# A minibinder against Streptomyces A-factor-binding protein

The binder covers a mostly helical surface of A-factor-binding protein from Streptomyces. Neighbouring tyrosine and phenylalanine rings lie there among small and charged residues, with the target's N-terminal helix alongside.

Target sequence: MATQQRALRTRRRVIEAAAAVFDEHGYASASITDILRAAGVTKGALYFHFDSKEALARSVMAEQRRSVMLTNTGLHAQTVIDITHGVARSFATNTLLRAGVRLTVEQGVLGESDPGMYHWWTELCRSQLMLAKDHGELRPGASPEDLAYMIIGSFTGVQLLSAVACDRADLVERLTTWWRVALPGMVQESVLPRLRPHGSADVIAMVNGTSASHCCGDALC

The binder has 65 residues and three helices.

Starting sequence: DDDDDELEEDLDEEFDDEDLEEGLEYVKDLMEEAKDDPEIQKKARRMQRVLMRIWRRRQRRRRRR

Predicted structure:
């Protein structure tokens, strides 16, 4: 019982340290030595949990799933908007997410390509769009599969450009503009005025709640 | 067994004697504390087996000098 928790804590420390190193240096330039130093663990402990740098990188990539923010505002189309805004608004304070996204984009350095995280994000969006369709939110003939692919592809492109151009300073604004342009072609006219392209109050509160524990009360001044 | 040989080669290259001793101590502690966790036991025994093979080979080389 205690050792199971100890093993999980050690594994977690290694993943978090690896995320910081991958976020800063990228996969190719990251070293196991840098990760050991950042985690404060022995080689034996690291290699007990991860067979290789690649295995560790794939585990960091998979941690993206823990960053998902699912809202329930009464509209499933809003849940999809909020998934994208949860990610976009979390980049500044969530090192695991930054590292995971960077590794997902940079997969060419990991030996063999693994579309698994893109597939996972696309399926998450597709499943919510299926619910939106079932509840009459989407335009007639809308394909949840095609829309999910377009949303994920567009988000990937927008965040890459924002990262390169201005360290993602304009990402939320660019994403909001993208939703304003895209939503009229996706949803029923009656649904459109009920949606918030900049994210619901709920997702914004979830993002703020996740980072509030790292604040020294600055928001209260 | 073939997976163990690959892991042994990798760890032999990466671990010095201090790393071996620390690694053996880590897995010994885990096995003692996690008697009720068969997945930790299986993984720890594999790591112990690999590290012990490296350690024994290095001890044999020292004695032949």
């Amino acid at each position: 019982m205690a050792t199971q928790q100890r093993a999980l804590r050690t594994r977690r420390r290694v993943i978090e340290a690896a995320a910081a190193v991958f976020d800063e240096h990228g996969y190719a330039s990251a070293s196991i030595t840098d990760i050991l130093r950042a985690a404060g663990v022995t080689k034996g402990a690291l290699y007990f949990h991860f067979d290789s740098k690649e295995a560790l990188a794939r585990s960091v990539m998979a941690e993206q799933r823990r960053s998902v923010m699912l809202t329930n505002t009464g509209l499933h189309a809003q849940t999809v908007i909020d998934i994208t805004h949860g990610v976009a608004r979390s980049f500044a304070t969530n090192t695991l997410l930054r590292a995971g996204v960077r590794l997902t984009v940079e997969q060419g350095v990991l030996g063999e390509s693994d579309p698994g995280m893109y597939h996972w994000w696309t399926e998450l969006c597709r499943s919510q769009l299926m619910l939106a369709k079932d509840h009459g939110e989407l335009r007639p003939g809308a394909s949840p599969e095609d829309l999910a692919y377009m949303i994920i592809g567009s988000f990937t492109g927008v965040q890459l450009l924002s990262a390169v151009a201005c360290d993602r300073a304009d990402l939320v604004e660019r994403l909001t503009t993208w939703w304003r342009v895209a939503l009229p072609g996706m949803v029923q006219e009656s649904v459109l005025p009920r949606l918030r392209p900049h994210g619901s109050a709920d997702v914004i509160a979830m993002v703020n709640g996740t980072s509030a524990s790292h604040c020294c009360g600055d928001a209260l001044c | 067994d073939d997976d163990d040989d690959e892991l042994e080669e990798d760890l032999d290259e990466e671990f010095d004697d201090e790393d071996l001793e620390e690694g053996l101590e880590y897995v010994k502690d885990l096995m003692e504390e996690a008697k009720d966790d068969p997945e930790i036991q299986k993984k720890a025994r594999r790591m112990q087996r690999v590290l012990m093979r490296i350690w024994r080979r290095r001890q044999r080389r020292r004695r032949r000098r």

All structures and outcomes here are computed, not measured, so they are plausible predictions at best. Each trial alters the parent sequence, meaning the best design so far, and is compared with it.

## Trial 1: M47L

Binder Met47, in helix 3, rests against target Tyr47 and Phe48. With leucine here the design ranks better and becomes the parent sequence.

Leu47 touches only Phe48. Elsewhere, binder Glu14 gains a salt bridge to target Lys43 and binder Leu7 reaches target Asp51, while hydrogen bonds to target Phe48 and His49 disappear. The less flexible leucine may settle more readily against the ring, though these mixed contacts give no clear explanation.

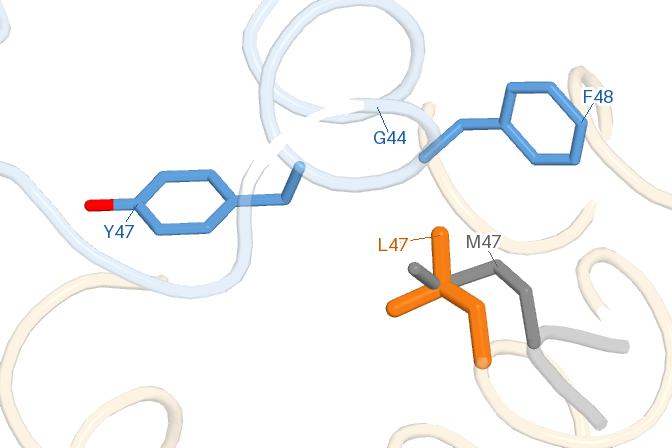
M47L near target Gly44, Tyr47 and Phe48, with the old side chain gray, the new one orange and target residues blue. Here and below, any dashes link polar atoms that lie close in one sampled model; only those that persist from model to model count as bonds in the text.

## Trial 2: F15L, D37A

Both changes fall in binder loops, where Phe15 lies against target Lys43 and Tyr47 and Asp37 grazes target Gln4. The predicted effect is strongly negative, so the parent sequence stays.

The binder can no longer be placed reliably. Losing the broad phenyl ring is a plausible cause, but the two changes are not separated.

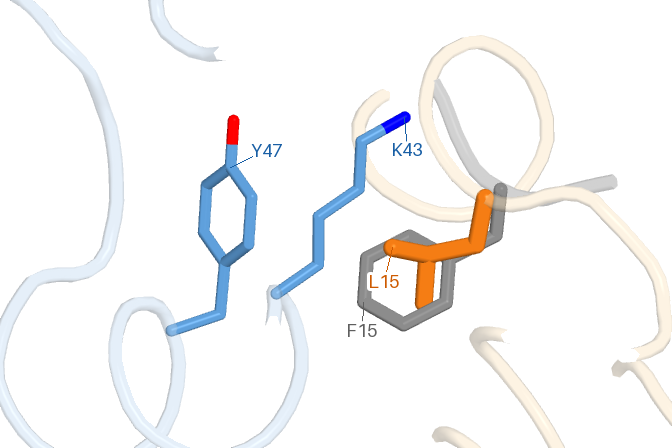
F15L beside target Lys43 and Tyr47.

## Trial 3: R46N, L47Y

In binder helix 3, Arg46 forms a salt bridge with target Asp51, and Leu47 touches target Phe48. The variant ranks about the same and is not kept.

Asn46 has no lasting contact, while the new tyrosine meets target Tyr47 and Phe48 and hydrogen-bonds to the backbone of Gly44 and Phe48. These gains may offset the lost salt bridge.

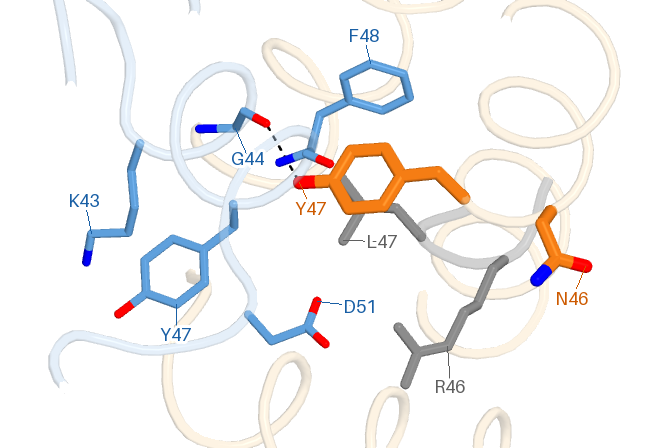
L47Y and R46N with target Lys43, Gly44, Tyr47, Phe48 and Asp51.

## Trial 4: L7Y, D10E

In binder helix 1, Leu7 touches target Asp51, and Asp10 has no consistent partner. Together the changes are expected to enhance affinity, and both are carried forward.

Tyr7 keeps the Asp51 contact and hydrogen-bonds to the backbone of target Tyr47. Glu10 lies along target Tyr47 and Ser52, with hydrogen bonds to Tyr47 and the Lys53 backbone. The longer side chains probably bring polar groups within reach, though neither can be credited alone.

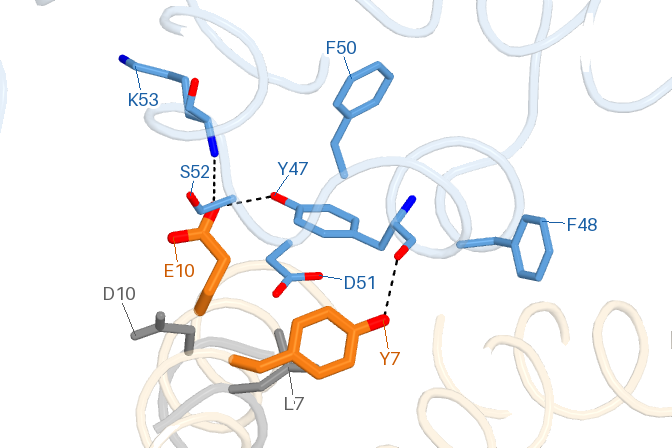
L7Y and D10E near target Tyr47, Asp51, Ser52 and Lys53.

## Trial 5: I40N

Binder Ile40, in helix 3, sits against target Gln4 and Phe48. Asparagine is predicted to weaken binding and is dropped.

Asn40 retains only Phe48, and binder contacts with target Thr3 and Lys53 also go. A polar amide seems to fill this space less well than a branched hydrocarbon.

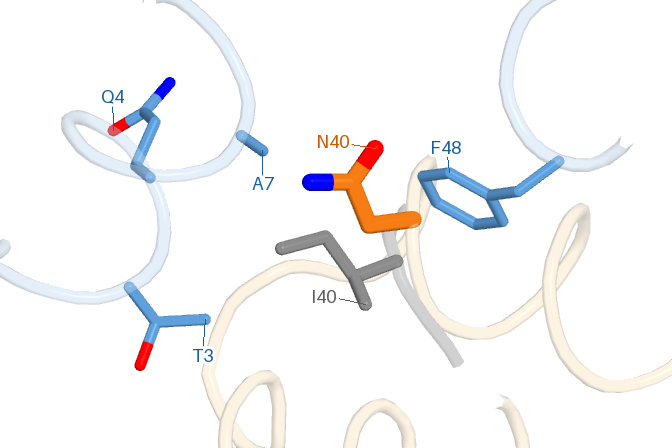
I40N among target Thr3, Gln4, Ala7 and Phe48.

## Trial 6: E10M, F15S, L30D, E33V

Binder Glu10 contacts target Tyr47, Ser52 and Lys53, and binder Phe15 covers target Lys43 and Tyr47. From binder helix 2, Leu30 touches target Phe48 and Glu33 pairs with target Arg6. This combination ranks far worse and is discarded.

No dependable binding arrangement emerges. Likely contributors include the lost ring, the lost polar partners and a new charge beside Phe48.

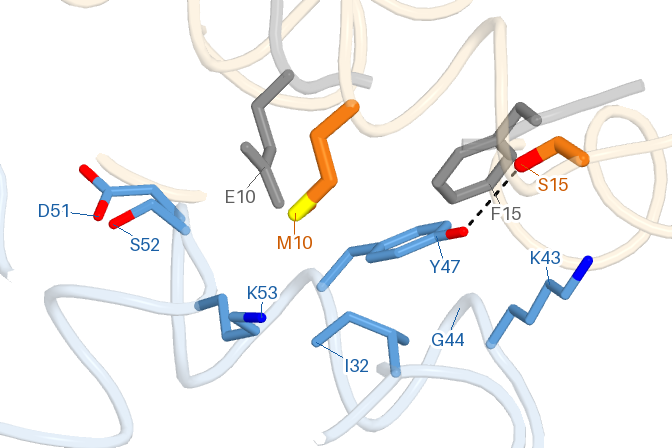
E10M and F15S with target residues including Lys43, Tyr47, Ser52 and Lys53.

## Trial 7: D19Q

Binder Asp19, in helix 2, makes a salt bridge with target Lys43. Glutamine is expected to reduce affinity sharply, so Asp19 stays.

Gln19 still touches the lysine but cannot pair with its charge. Binder Glu14 takes up the bridge, while binder Tyr7 and Glu10 lose their hydrogen bonds to target Tyr47. The original charge pair may therefore help align helix 1 as well.

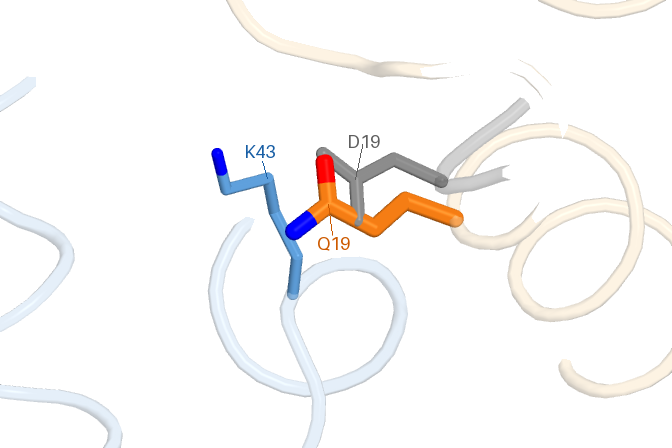
D19Q next to target Lys43.

## Trial 8: R61Q

Binder Arg61, late in helix 3, makes no sustained contact with the target. The predicted effect is neutral, and the parent sequence stands.

Gln61 is equally unengaged, which probably explains the result.

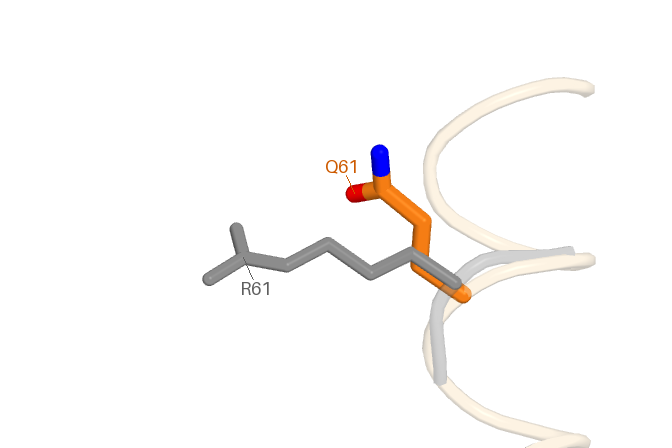
R61Q, with no target residue near enough to draw.

## Trial 9: F15Y

This change adds a hydroxyl to the binder loop ring that lies against target Lys43 and Tyr47. It is predicted to weaken binding greatly and is not adopted.

Tyr15 keeps both contacts and adds hydrogen bonds to the backbone of target Lys43 and Gly44, while binder Glu10 loses its bond to target Lys53. The contacts do not explain so large a drop. Stripping water from the hydroxyl may cost more than the new bonds return.

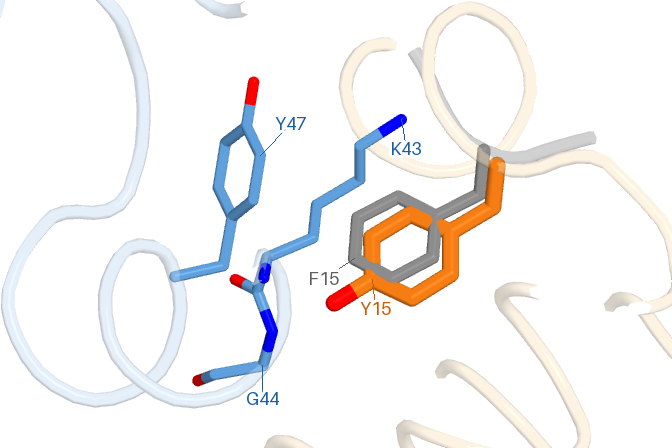
F15Y against target Lys43, Gly44 and Tyr47.

## Trial 10: K43M

The binder's own Lys43, in helix 3, leans on target Phe48. Predicted affinity is essentially unchanged with methionine, so lysine remains.

Met43 makes the same contact, suggesting that the aliphatic chain matters more here than the charge.

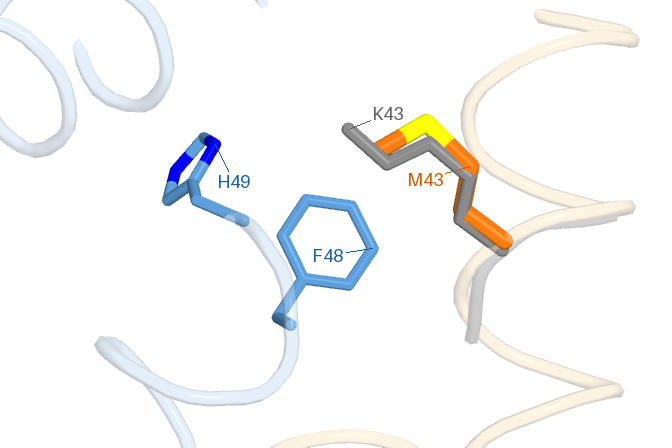
K43M beside target Phe48 and His49.

## Trial 11: A34Y

Binder Ala34, in a loop, touches target Thr3. The tyrosine variant ranks roughly level with the parent sequence and is set aside.

Tyr34 contacts target Thr3 and Gln4 and hydrogen-bonds to the backbone of Thr3 and Ala7, but binder Glu10 loses its bond to target Lys53. Bonds at this edge may simply replace those to water.

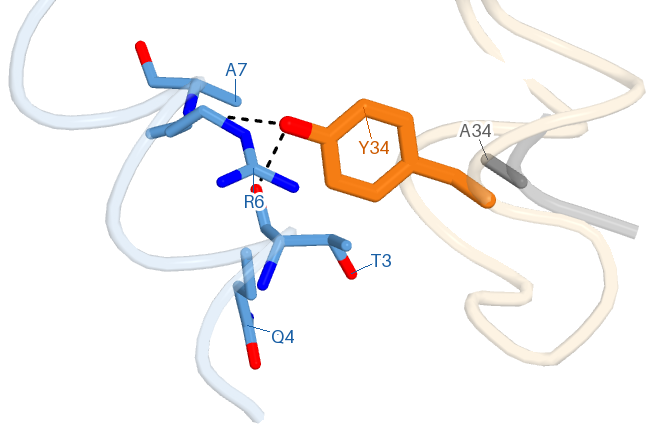
A34Y near target Thr3, Gln4, Arg6 and Ala7.

## Trial 12: E10K, D19L, Y26M, I40W

Binder Glu10 bonds to target Tyr47 and Lys53, and binder Asp19 to target Lys43. Binder Tyr26, in helix 2, covers target Gly44, Ala45 and Phe48, while binder Ile40 meets Gln4 and Phe48. The predicted effect is heavily negative, and none of the changes is kept.

The binder's position becomes uncertain. Given trial 7, removing the Asp19 charge is a likely contributor, and the other changes may add to it.

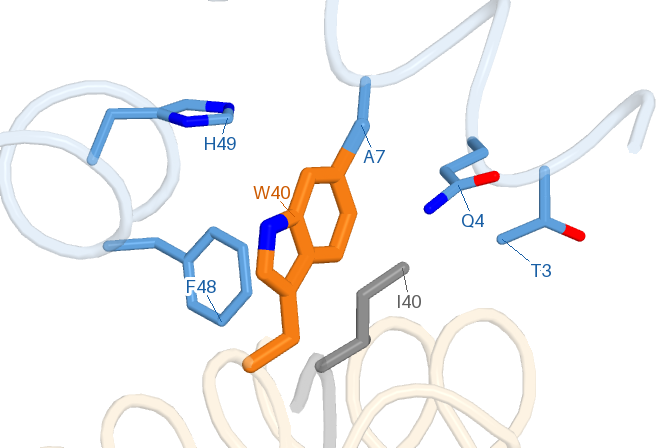
I40W among target Thr3, Gln4, Ala7, Phe48 and His49.

## Trial 13: E14Y, Y26L, D37K, I40L

Binder Glu14, in helix 1, touches target Ile32 and Tyr47 and makes a backbone hydrogen bond to target Lys43. Binder Tyr26 and Ile40 both meet target Phe48, and target Gln4 is touched by Ile40 and, faintly, Asp37. The design ranks far worse, leaving the parent sequence in place.

The binder shifts. Tyr14 keeps only the backbone bond, Leu26 misses Phe48, and Lys37 and Leu40 lose Gln4. Looser packing at several sites is the probable cause.

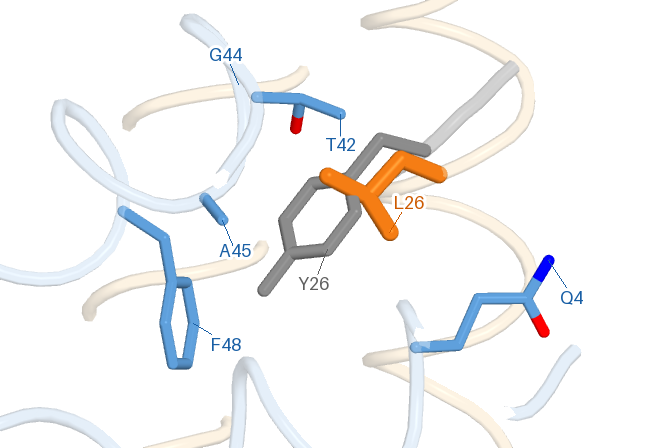
Y26L with target Gln4, Thr42, Gly44, Ala45 and Phe48.

## Trial 14: E14Q, Y26L, D37S, I54L

Binder Glu14, Tyr26 and Asp37 start with the same contacts as in trial 13, while Ile54, in helix 3, has no regular target partner. These changes are expected to reduce affinity substantially and are rejected.

The prediction settles on no clear placement. Y26L is shared with trial 13, which casts suspicion on losing the ring without isolating it.

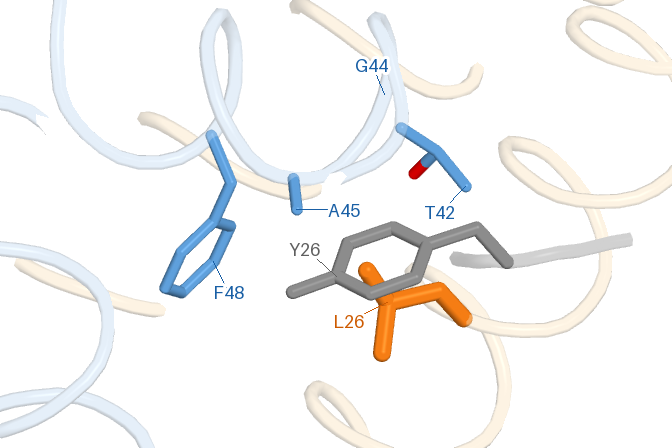
Y26L facing target Thr42, Gly44, Ala45 and Phe48.

## Trial 15: E14Q, E25Q, Y26F, V27A

Binder Glu14 contacts target Ile32, Lys43 and Tyr47. Binder Tyr26 covers target Gly44, Ala45 and Phe48, while its neighbours Glu25 and Val27 have no stable target contact. The set is predicted to strengthen binding and becomes the parent sequence.

Gln14 and Phe26 preserve the old contacts, and Gln25 and Ala27 remain unengaged. Binder Ala44 now reaches target Phe48 and binder Leu47 reaches target Gly44, although the bond to target Lys53 is lost. Keeping the ring without its hydroxyl may allow a closer fit, but any of the four changes could contribute.

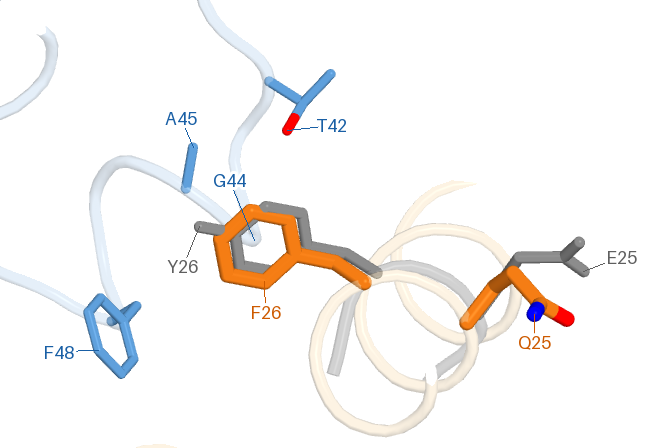
Y26F and E25Q near target Thr42, Gly44, Ala45 and Phe48.

## The final design

The best design comes from trial 15. It carries L7Y, D10E, E14Q, E25Q, Y26F, V27A and M47L, ranks far better than the start, and has a confidently predicted interface.

Final sequence: DDDDDEYEEELDEQFDDEDLEEGLQFAKDLMEEAKDDPEIQKKARRLQRVLMRIWRRRQRRRRRR

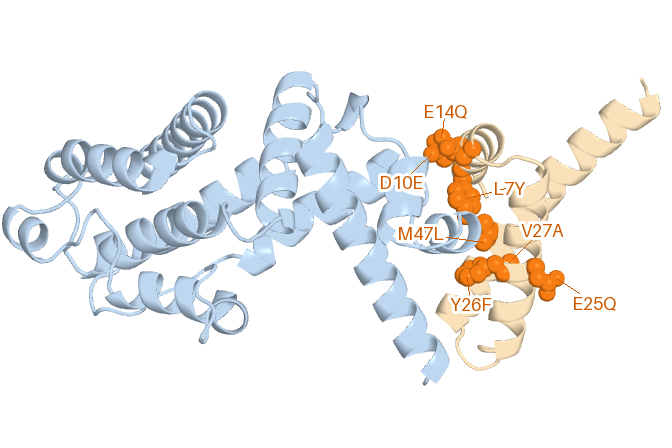
The final complex, with the target pale blue, the binder pale orange and side chains that differ from the start as orange spheres.

## What this target wants

The predictions favor nonpolar packing around target Phe48, supplied by binder Phe26, Leu30, Ile40, Ala44 and Leu47, with either lysine or methionine at binder position 43. At target Lys43 they favor the plain ring of binder Phe15 and the negative charge of binder Asp19.

Around target Tyr47, they favor the far-reaching hydrogen bonds of binder Tyr7 and Glu10 as a pair, alongside packing from binder Leu11, Gln14 and Phe15. Binder Glu22, Glu33 and Arg46 add polar links to target Thr42, Arg6 and Asp51, respectively.

The predictions disfavor a hydroxyl on the ring at binder position 15, a neutral residue at 19 and asparagine at 40. They may also disfavor a nonaromatic residue at 26, though that appears only alongside other changes. Extra hydrogen bonds alone, as with binder Tyr15 and Tyr34, do not ensure better predicted binding.